Student: The target is the NusG-like N-terminal domain-containing protein from Vibrionaceae, and the binder is an 89-residue minibinder.
Target sequence: MKRWYLVYCKRNEQLRAYQHLTNQSVECFYPKIKVMKTIKSKIQLVEEPLSPSYMFVSFDDQQSLLFSAIRSTRGVVDFVRFGAYPKEVPAELVAALKSYDSLSDRKFAPIDRGVEMNNNGGIEVVFKETCGERREYLFLQMLYQYKSDVVVNNEN
Starting binder, the first working design: DESLVSEFYKLMRRFLFFFLLFDDDFDEDGFERASKEFDKFRKFVNDHKDERDSDDEKFREVYKEAEEFLAKFAKEFEKIKKKFEERLQ

Structure prediction before any mutation:
Amino acid sequence: MKRWYLVYCKRNEQLRAYQHLTNQSVECFYPKIKVMKTIKSKIQLVEEPLSPSYMFVSFDDQQSLLFSAIRSTRGVVDFVRFGAYPKEVPAELVAALKSYDSLSDRKFAPIDRGVEMNNNGGIEVVFKETCGERREYLFLQMLYQYKSDVVVNNEN
Amino acid sequence: DESLVSEFYKLMRRFLFFFLLFDDDFDEDGFERASKEFDKFRKFVNDHKDERDSDDEKFREVYKEAEEFLAKFAKEFEKIKKKFEERLQ
Repeated sequence: MKRWYLVYCKRNEQLRAYQHLTNQSVECFYPKIKVMKTIKSKIQLVEEPLSPSYMFVSFDDQQSLLFSAIRSTRGVVDFVRFGAYPKEVPAELVAALKSYDSLSDRKFAPIDRGVEMNNNGGIEVVFKETCGERREYLFLQMLYQYKSDVVVNNEN
Repeated sequence: DESLVSEFYKLMRRFLFFFLLFDDDFDEDGFERASKEFDKFRKFVNDHKDERDSDDEKFREVYKEAEEFLAKFAKEFEKIKKKFEERLQ
């Protein structure tokens, strides 16, 4: 059975990692966003990764050799871990991110179909942010908040 | 000019990245690097404390976010520090 995990990529090598992993028949997903930018005095809609450093991968995690193969792929630094081993990412989070990705060029906010993030770290907030530096910060905050909700009670 | 605002977010991202990797399997070198990065960020926020009352709303907003970030992650950093110290017994 395929499970979702998160890897982080070398600087400027997310697309390279995506291509190499896809060539190994590893299902890959990284959220993208369309932003308005001024390029050569024209406003254009440009597609960018939501986060250029992180990518979701899906594979049969009962095949332990796939962990080593993915980790050693060009452009991949390592799996994101919670403790000694890579931790499975809920499929609902990935599905929610995919829903926002497929609707990113629409004028209406997509319906949240996945995990509700507590208070300040929801997926919708990340996709609505137009400043690239803040958007990447909010994406990481969302991932960290999700990690904390799974492992640690937020009331602490 | 957005360079100061960008620098706040770059520093917060850098620290979050360490926390995403650090959990219970980091070593002494990793913990020391995280401590140094946190101290650098704390100093950066203090050096820009006048932005709390800045006339520019963007600077007030990012400073408030940075203060909240510091408070939250000071608490989380102490939790990880205790776990690390217990592991070294």
Which way each change moves binding comes from computation, as do the structures, and no experiment has confirmed any of it. The first mutant is L16I/F69W. In the binder, L16 on helix 1 lies against the target's Y137, L140, Q141 and Y144, while F69 on helix 3 rests on Y137. What happens?

Tutor: The mutant is predicted to bind worse than the starting design, which stays the working design. I16 loses Q141 but keeps the other three. W69 adds an H-bond to Y137 and reaches Q141 and Y144. More contact does not help here, and the contacts don't say why. Nor can the two replacements be separated.

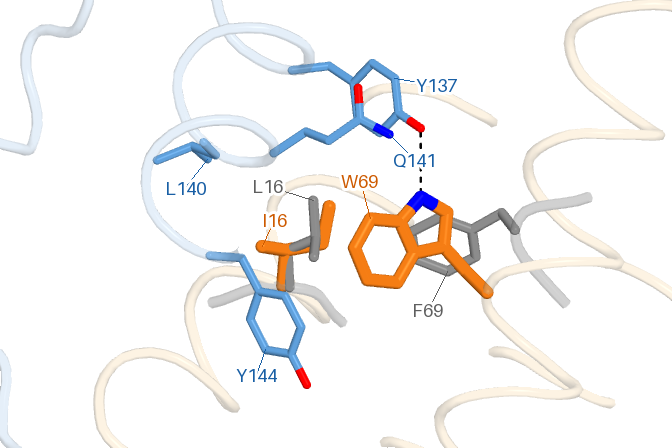
L16I and F69W in close-up, with the old side chains gray, the new ones orange and the target's Y137, L140, Q141 and Y144 blue. In every panel, a dashed line is a polar contact in that particular model; the text follows the consensus of the predictions, so the two can differ.

Student: Next is L20A/F69W. L20, also on helix 1, touches the target's L143 and Y144, and F69 again sits on Y137.

Tutor: This one is predicted to bind far worse, so the working design is unchanged. The model doesn't settle on a trustworthy arrangement, so there are no new contacts to read. Alanine is much smaller than leucine and probably leaves L143 and Y144 poorly covered, but F69W is present too and may share the blame.

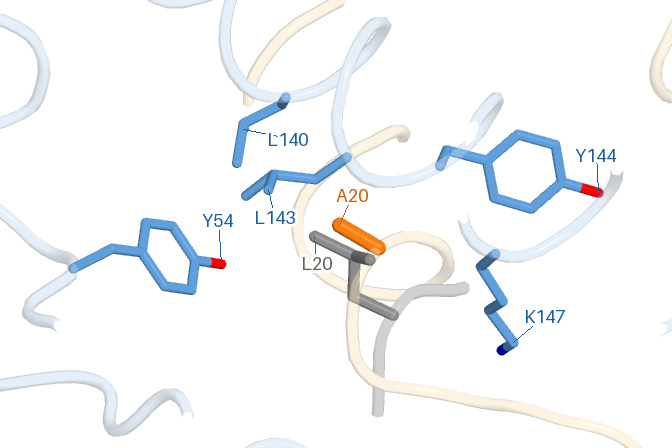
L20A laid onto the earlier design's pose, near the target's Y54, L140, L143, Y144 and K147.

Student: What if L20 becomes methionine instead, as the single replacement L20M?

Tutor: It is predicted to bind about as well as the working design, and it isn't carried forward. M20 trades L143 and Y144 for the target's F82 and L140, and the backbone H-bond from binder F19 to K147 disappears. Both side chains are greasy and similar in size, which may be why the exchange comes out even.

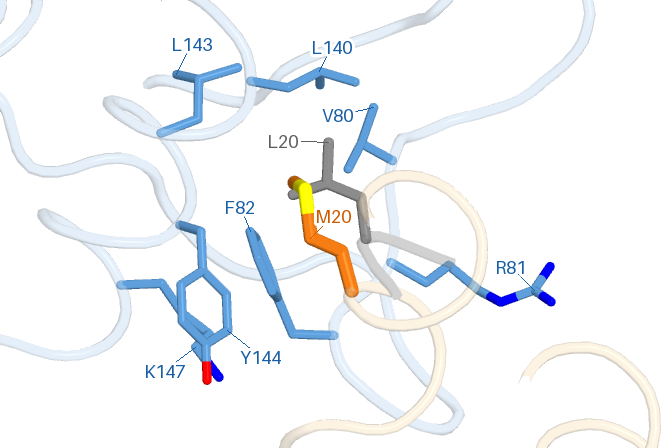
L20M beside the target's V80, R81, F82, L140, L143, Y144 and K147.

Student: F19L, then. F19 is near the end of helix 1, with its ring against the target's Y144 and its backbone H-bonded to K147.

Tutor: No real change is predicted, and the working design stays put. L19 still covers Y144, and the backbone H-bond to K147 passes to the neighbouring L20. An aromatic ring seems unnecessary here, since a smaller nonpolar side chain also covers Y144.

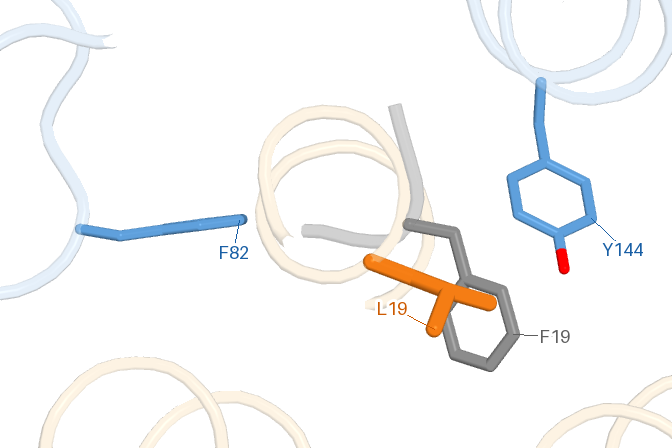
F19L near the target's F82 and Y144, with the old binder laid onto the new pose.

Student: The next mutant is D24E/E65L. D24, in the loop after helix 1, has no steady contact with the target. E65, on helix 3, forms a salt bridge with the target's R134 and touches Y137.

Tutor: It is predicted to bind worse, so the starting design remains the working one. L65 keeps Y137 but cannot pair with R134, and E24 still touches nothing steadily. The whole pose shifts: L20 gains K147, and D23 loses G83. The missing charge pair is a plausible cause, though the two replacements came together.

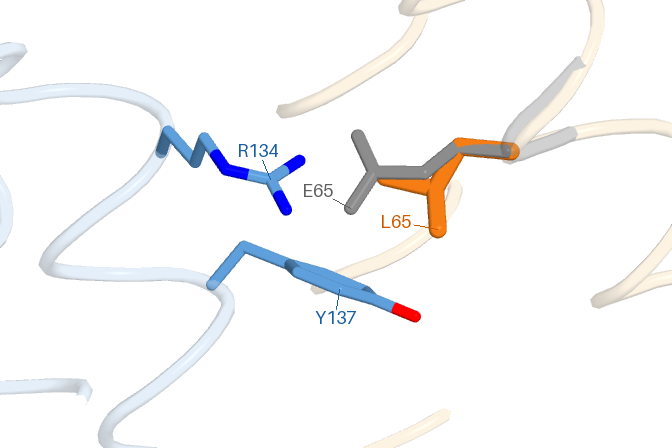
E65L near the target's R134 and Y137, with the old binder laid onto the new pose.

Student: Now F19L returns, joined by L21E. F19 has the contacts we covered, and L21, a helix 1 neighbour, has no steady contact.

Tutor: F19L/L21E is predicted to bind better, and both replacements enter the working design. E21 forms a salt bridge with the target's R81, while L19 keeps Y144 and its backbone H-bond to K147. F19L made no difference alone, so the gain probably belongs to L21E: a negative side chain now faces a positive one.

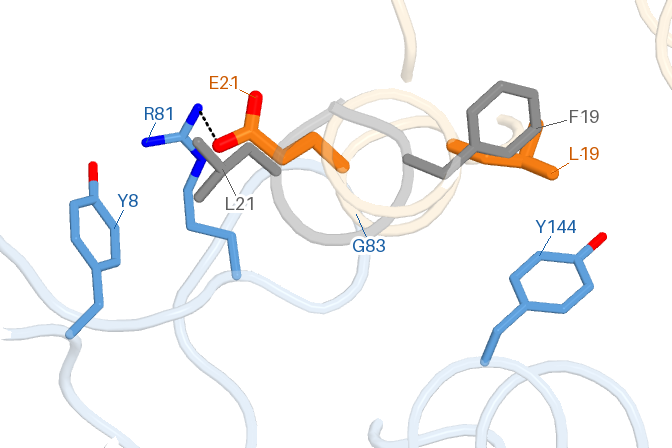
L21E and F19L near the target's Y8, R81, G83 and Y144.

Student: On that new working design, F69Y adds a hydroxyl to the helix 3 ring that rests on Y137.

Tutor: The mutant is predicted to bind about equally well, and the working design keeps F69. Y69 still rests on Y137 and picks up no other target contact. The ring is probably what matters, with the hydroxyl adding nothing visible.

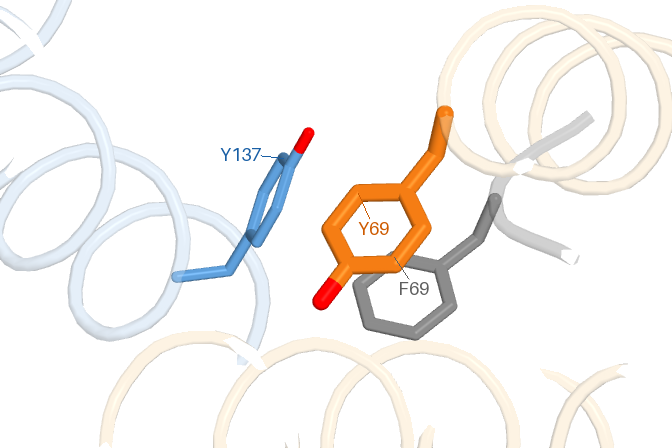
F69Y next to the target's Y137.

Student: M12F/R13H changes two helix 1 neighbours. M12 touches Y137. R13 forms a salt bridge with the target's E133, H-bonds to that residue's backbone, and lies along E136, Y137 and L140.

Tutor: That mutant is predicted to bind worse and is dropped. F12 still touches Y137. H13 keeps E136, Y137 and L140 and gains an H-bond to Y54, but both of its links to E133 are gone. Histidine carries a positive charge much less reliably than arginine, which may explain the loss, though M12F can't be ruled out.

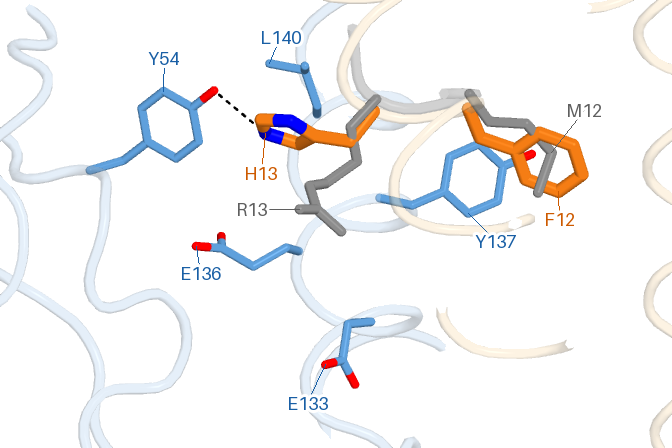
R13H and M12F near the target's Y54, E133, E136, Y137 and L140.

Student: Y9D/E21Q is next. Y9, early on helix 1, touches E133, R134 and Y137 and H-bonds to R134. E21 is the residue holding R81.

Tutor: It is predicted to bind far worse, so Y9 and E21 stay. D9 does form a salt bridge with R134, but it also sits near E133, which is negative too. Uncharged Q21 has no salt bridge with R81, only light contact with F79, V80, R81 and G83. Repulsion at one site and a lost charge pair at the other could each contribute, and the pairing hides their shares.

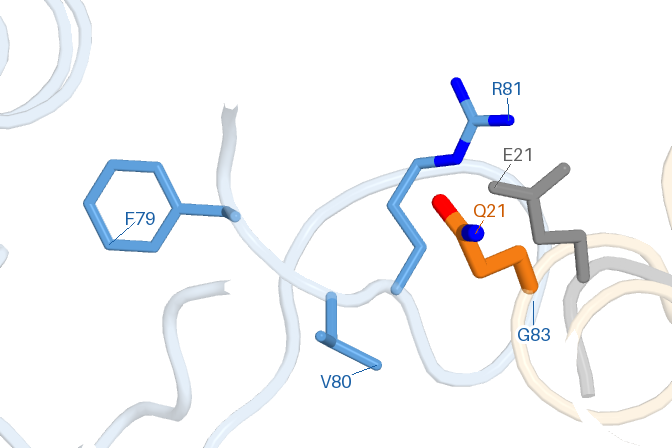
E21Q near the target's F79, V80, R81 and G83.

Student: L19F/F73P puts the original phenylalanine back at 19, where leucine now touches Y144 and H-bonds to K147 through its backbone. F73, on helix 3, also touches Y144.

Tutor: The mutant is predicted to bind far worse, and the working design stands. F19 makes the same contacts as L19, while P73 has no steady contact, and F22 loses its backbone H-bond to K147. Proline tends to break helices, and 73 lies within one, so F73P is the likelier culprit. Position 19 made little difference when changed alone.

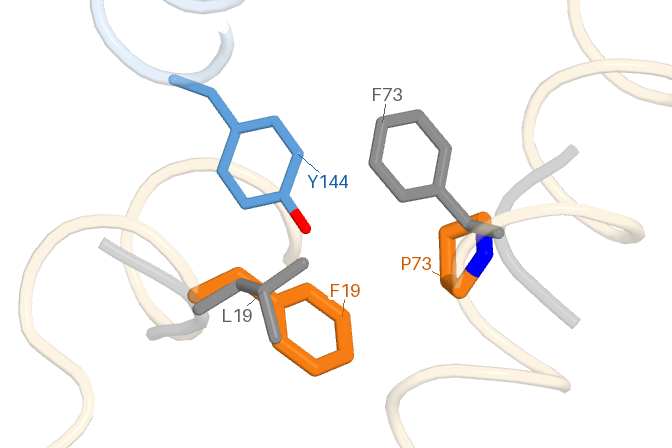
L19F and F73P near the target's Y144.

Student: L20M gets a second try, now beside E21. L20 touches F82, L143 and Y144, and its backbone H-bonds to G83 and K147.

Tutor: Once more it is predicted to bind about the same, so leucine stays. M20 swaps L143 for L140, keeps F82 and Y144, and holds both backbone H-bonds. As before, one flexible greasy side chain seems to stand in for another.

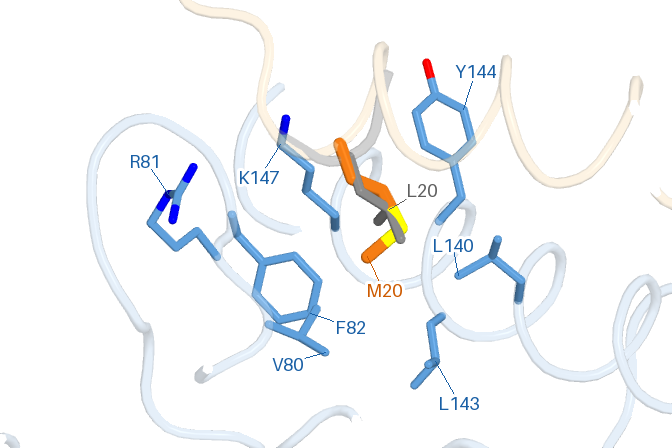
L20M in the later design, near the target's V80, R81, F82, L140, L143, Y144 and K147.

Student: And isoleucine at the same spot, L20I?

Tutor: L20I is predicted to bind better, and I20 joins the working design. Its own contacts match those of L20, backbone H-bonds included. The only listed difference is that D23, in the loop, now touches the target's A84. That is too little to explain the gain, so the reason stays open.

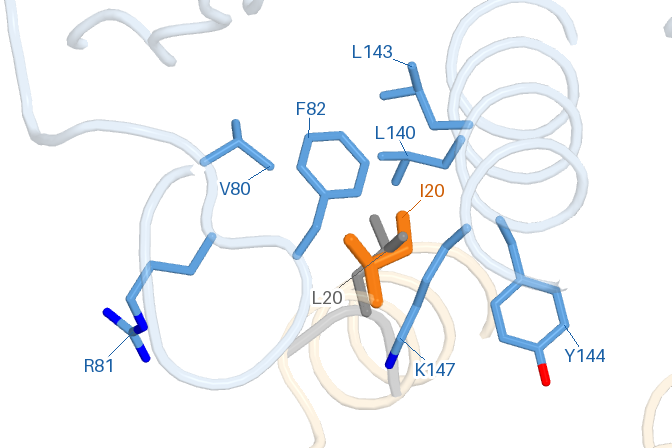
L20I near the target's V80, R81, F82, L140, L143, Y144 and K147.

Student: I80Y moves to helix 3, where I80 has no steady contact with the target.

Tutor: It is predicted to bind no differently, and I80 stays. Y80 makes only a glancing contact with Y144, probably too slight to matter.

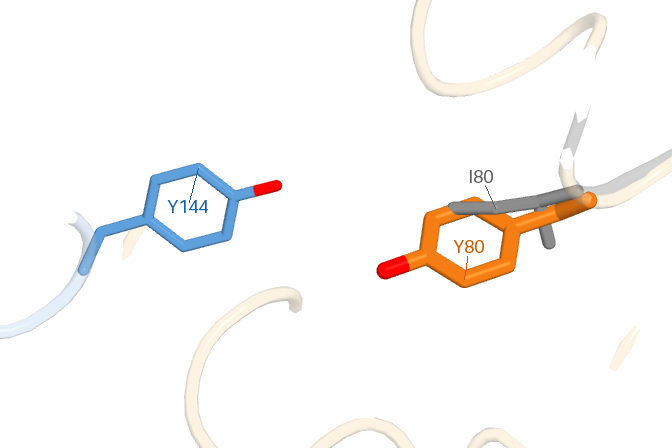
I80Y near the target's Y144, with the old binder laid onto the new pose.

Student: L16V/D24E comes next. L16 covers Y137, L140, Q141 and Y144, and D24 still touches nothing steadily.

Tutor: The prediction is roughly level, so neither replacement is kept. V16 gives up Y144 but holds the other three, and nearby F17 gains L140. E24 remains without steady contact. Valine is smaller but still nonpolar, which may be enough for this patch.

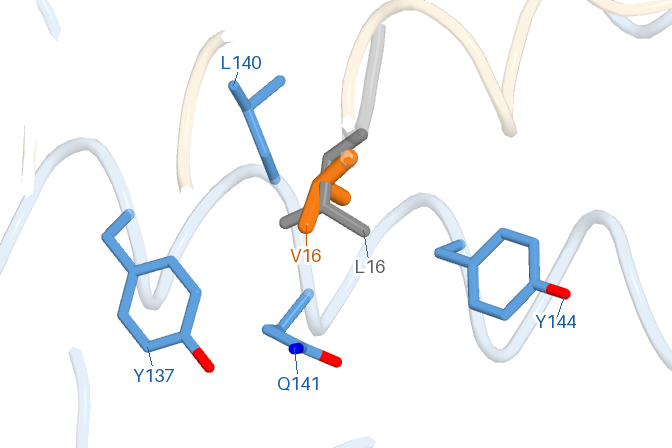
L16V near the target's Y137, L140, Q141 and Y144.

Student: E21D/E65K touches both acidic residues: E21 with its salt bridge to R81, and E65 with its salt bridge to R134 and contact with Y137.

Tutor: This mutant is predicted to bind far worse, and both glutamates stay. D21 keeps its salt bridge with R81. K65 keeps Y137 but not the R134 bridge, and S6 and Y9 lose their contact with E133. Lysine and R134 are both positive, so E65K looks the likelier problem, though E21D isn't cleared.

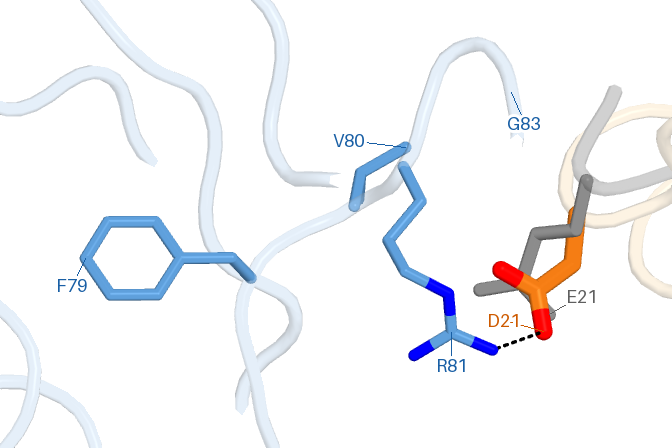
E21D near the target's F79, V80, R81 and G83.

Student: L16V comes back, this time with F73A. L16 has its four contacts, and F73 rests on Y144.

Tutor: L16V/F73A is predicted to bind better, so both are carried forward. V16 touches all four of L16's partners, and F17 gains L140. A73 has no steady contact, and S6 loses E133. L16V was about neutral beside D24E, which hints that F73A matters more, but neither was tested alone. Contact between 73 and Y144 seems dispensable, which fits the idea that proline's harm there came from the helix.

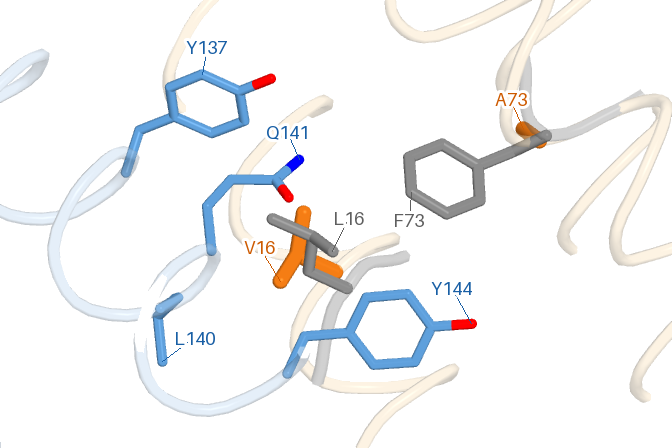
L16V and F73A near the target's Y137, L140, Q141 and Y144.

Student: Then D23I/E65Q. D23 touches A84 from the loop, and E65 holds R134 and touches Y137.

Tutor: It is predicted to bind far worse and is rejected. I23 reaches Y144, K147 and S148 as the pose shifts. Q65 keeps an H-bond to R134 but has no charge to pair with it, and it loses Y137. R13's salt bridge with E133 goes too. Losing charge pairs is a reasonable suspicion, but D23I may also be at fault.

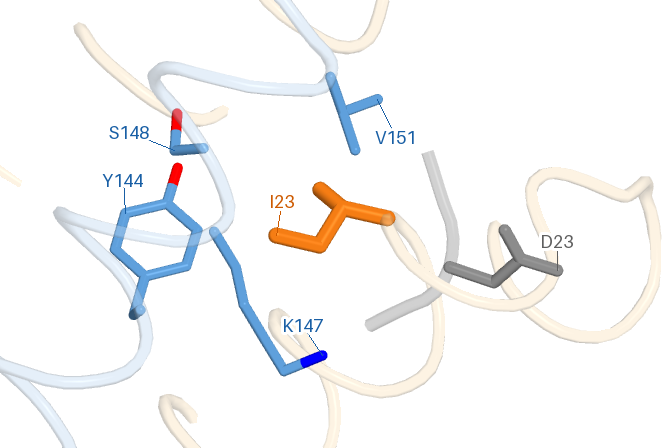
D23I near the target's Y144, K147, S148 and V151, with the old binder laid onto the new pose.

Student: So which design ends up best?

Tutor: The one carrying L16V, F19L, L20I, L21E and F73A, which is predicted to bind far better than the starting design.
Final binder: DESLVSEFYKLMRRFVFFLIEFDDDFDEDGFERASKEFDKFRKFVNDHKDERDSDDEKFREVYKEAEEFLAKAAKEFEKIKKKFEERLQ

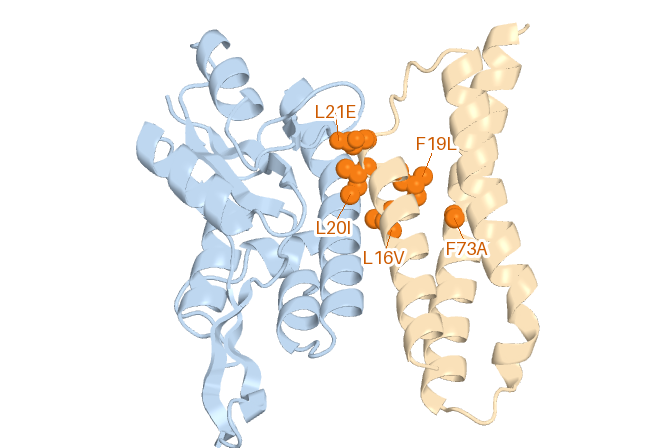
The whole final complex, with the target pale blue, the binder pale orange and the side chains that differ from the start as orange spheres.

Student: What does this target want from a binder, then?

Tutor: The predictions favor a helix 1 that runs a nonpolar face along the target's Y137, L140, L143 and Y144, with charged residues placed to meet its charges. At 16, valine serves. At 19, leucine and phenylalanine look interchangeable. At 20, isoleucine is favored, leucine and methionine follow, and alanine is a risk, though it was tried only alongside F69W.

Around that face, the predictions favor a negative side chain at 21 for R81, with glutamate the safe choice, and glutamate at 65 for R134. Leucine, lysine and glutamine at 65 all came out worse, each with a companion replacement. Keeping R13 for E133 and Y9 for E133, R134 and Y137 also looks wise, though their replacements were never tested alone.

On helix 3, an aromatic ring at 69 suits Y137: phenylalanine and tyrosine come out level, while tryptophan appeared only in losing pairs. Position 73 needs no target contact. Alanine is acceptable there, but proline is best avoided.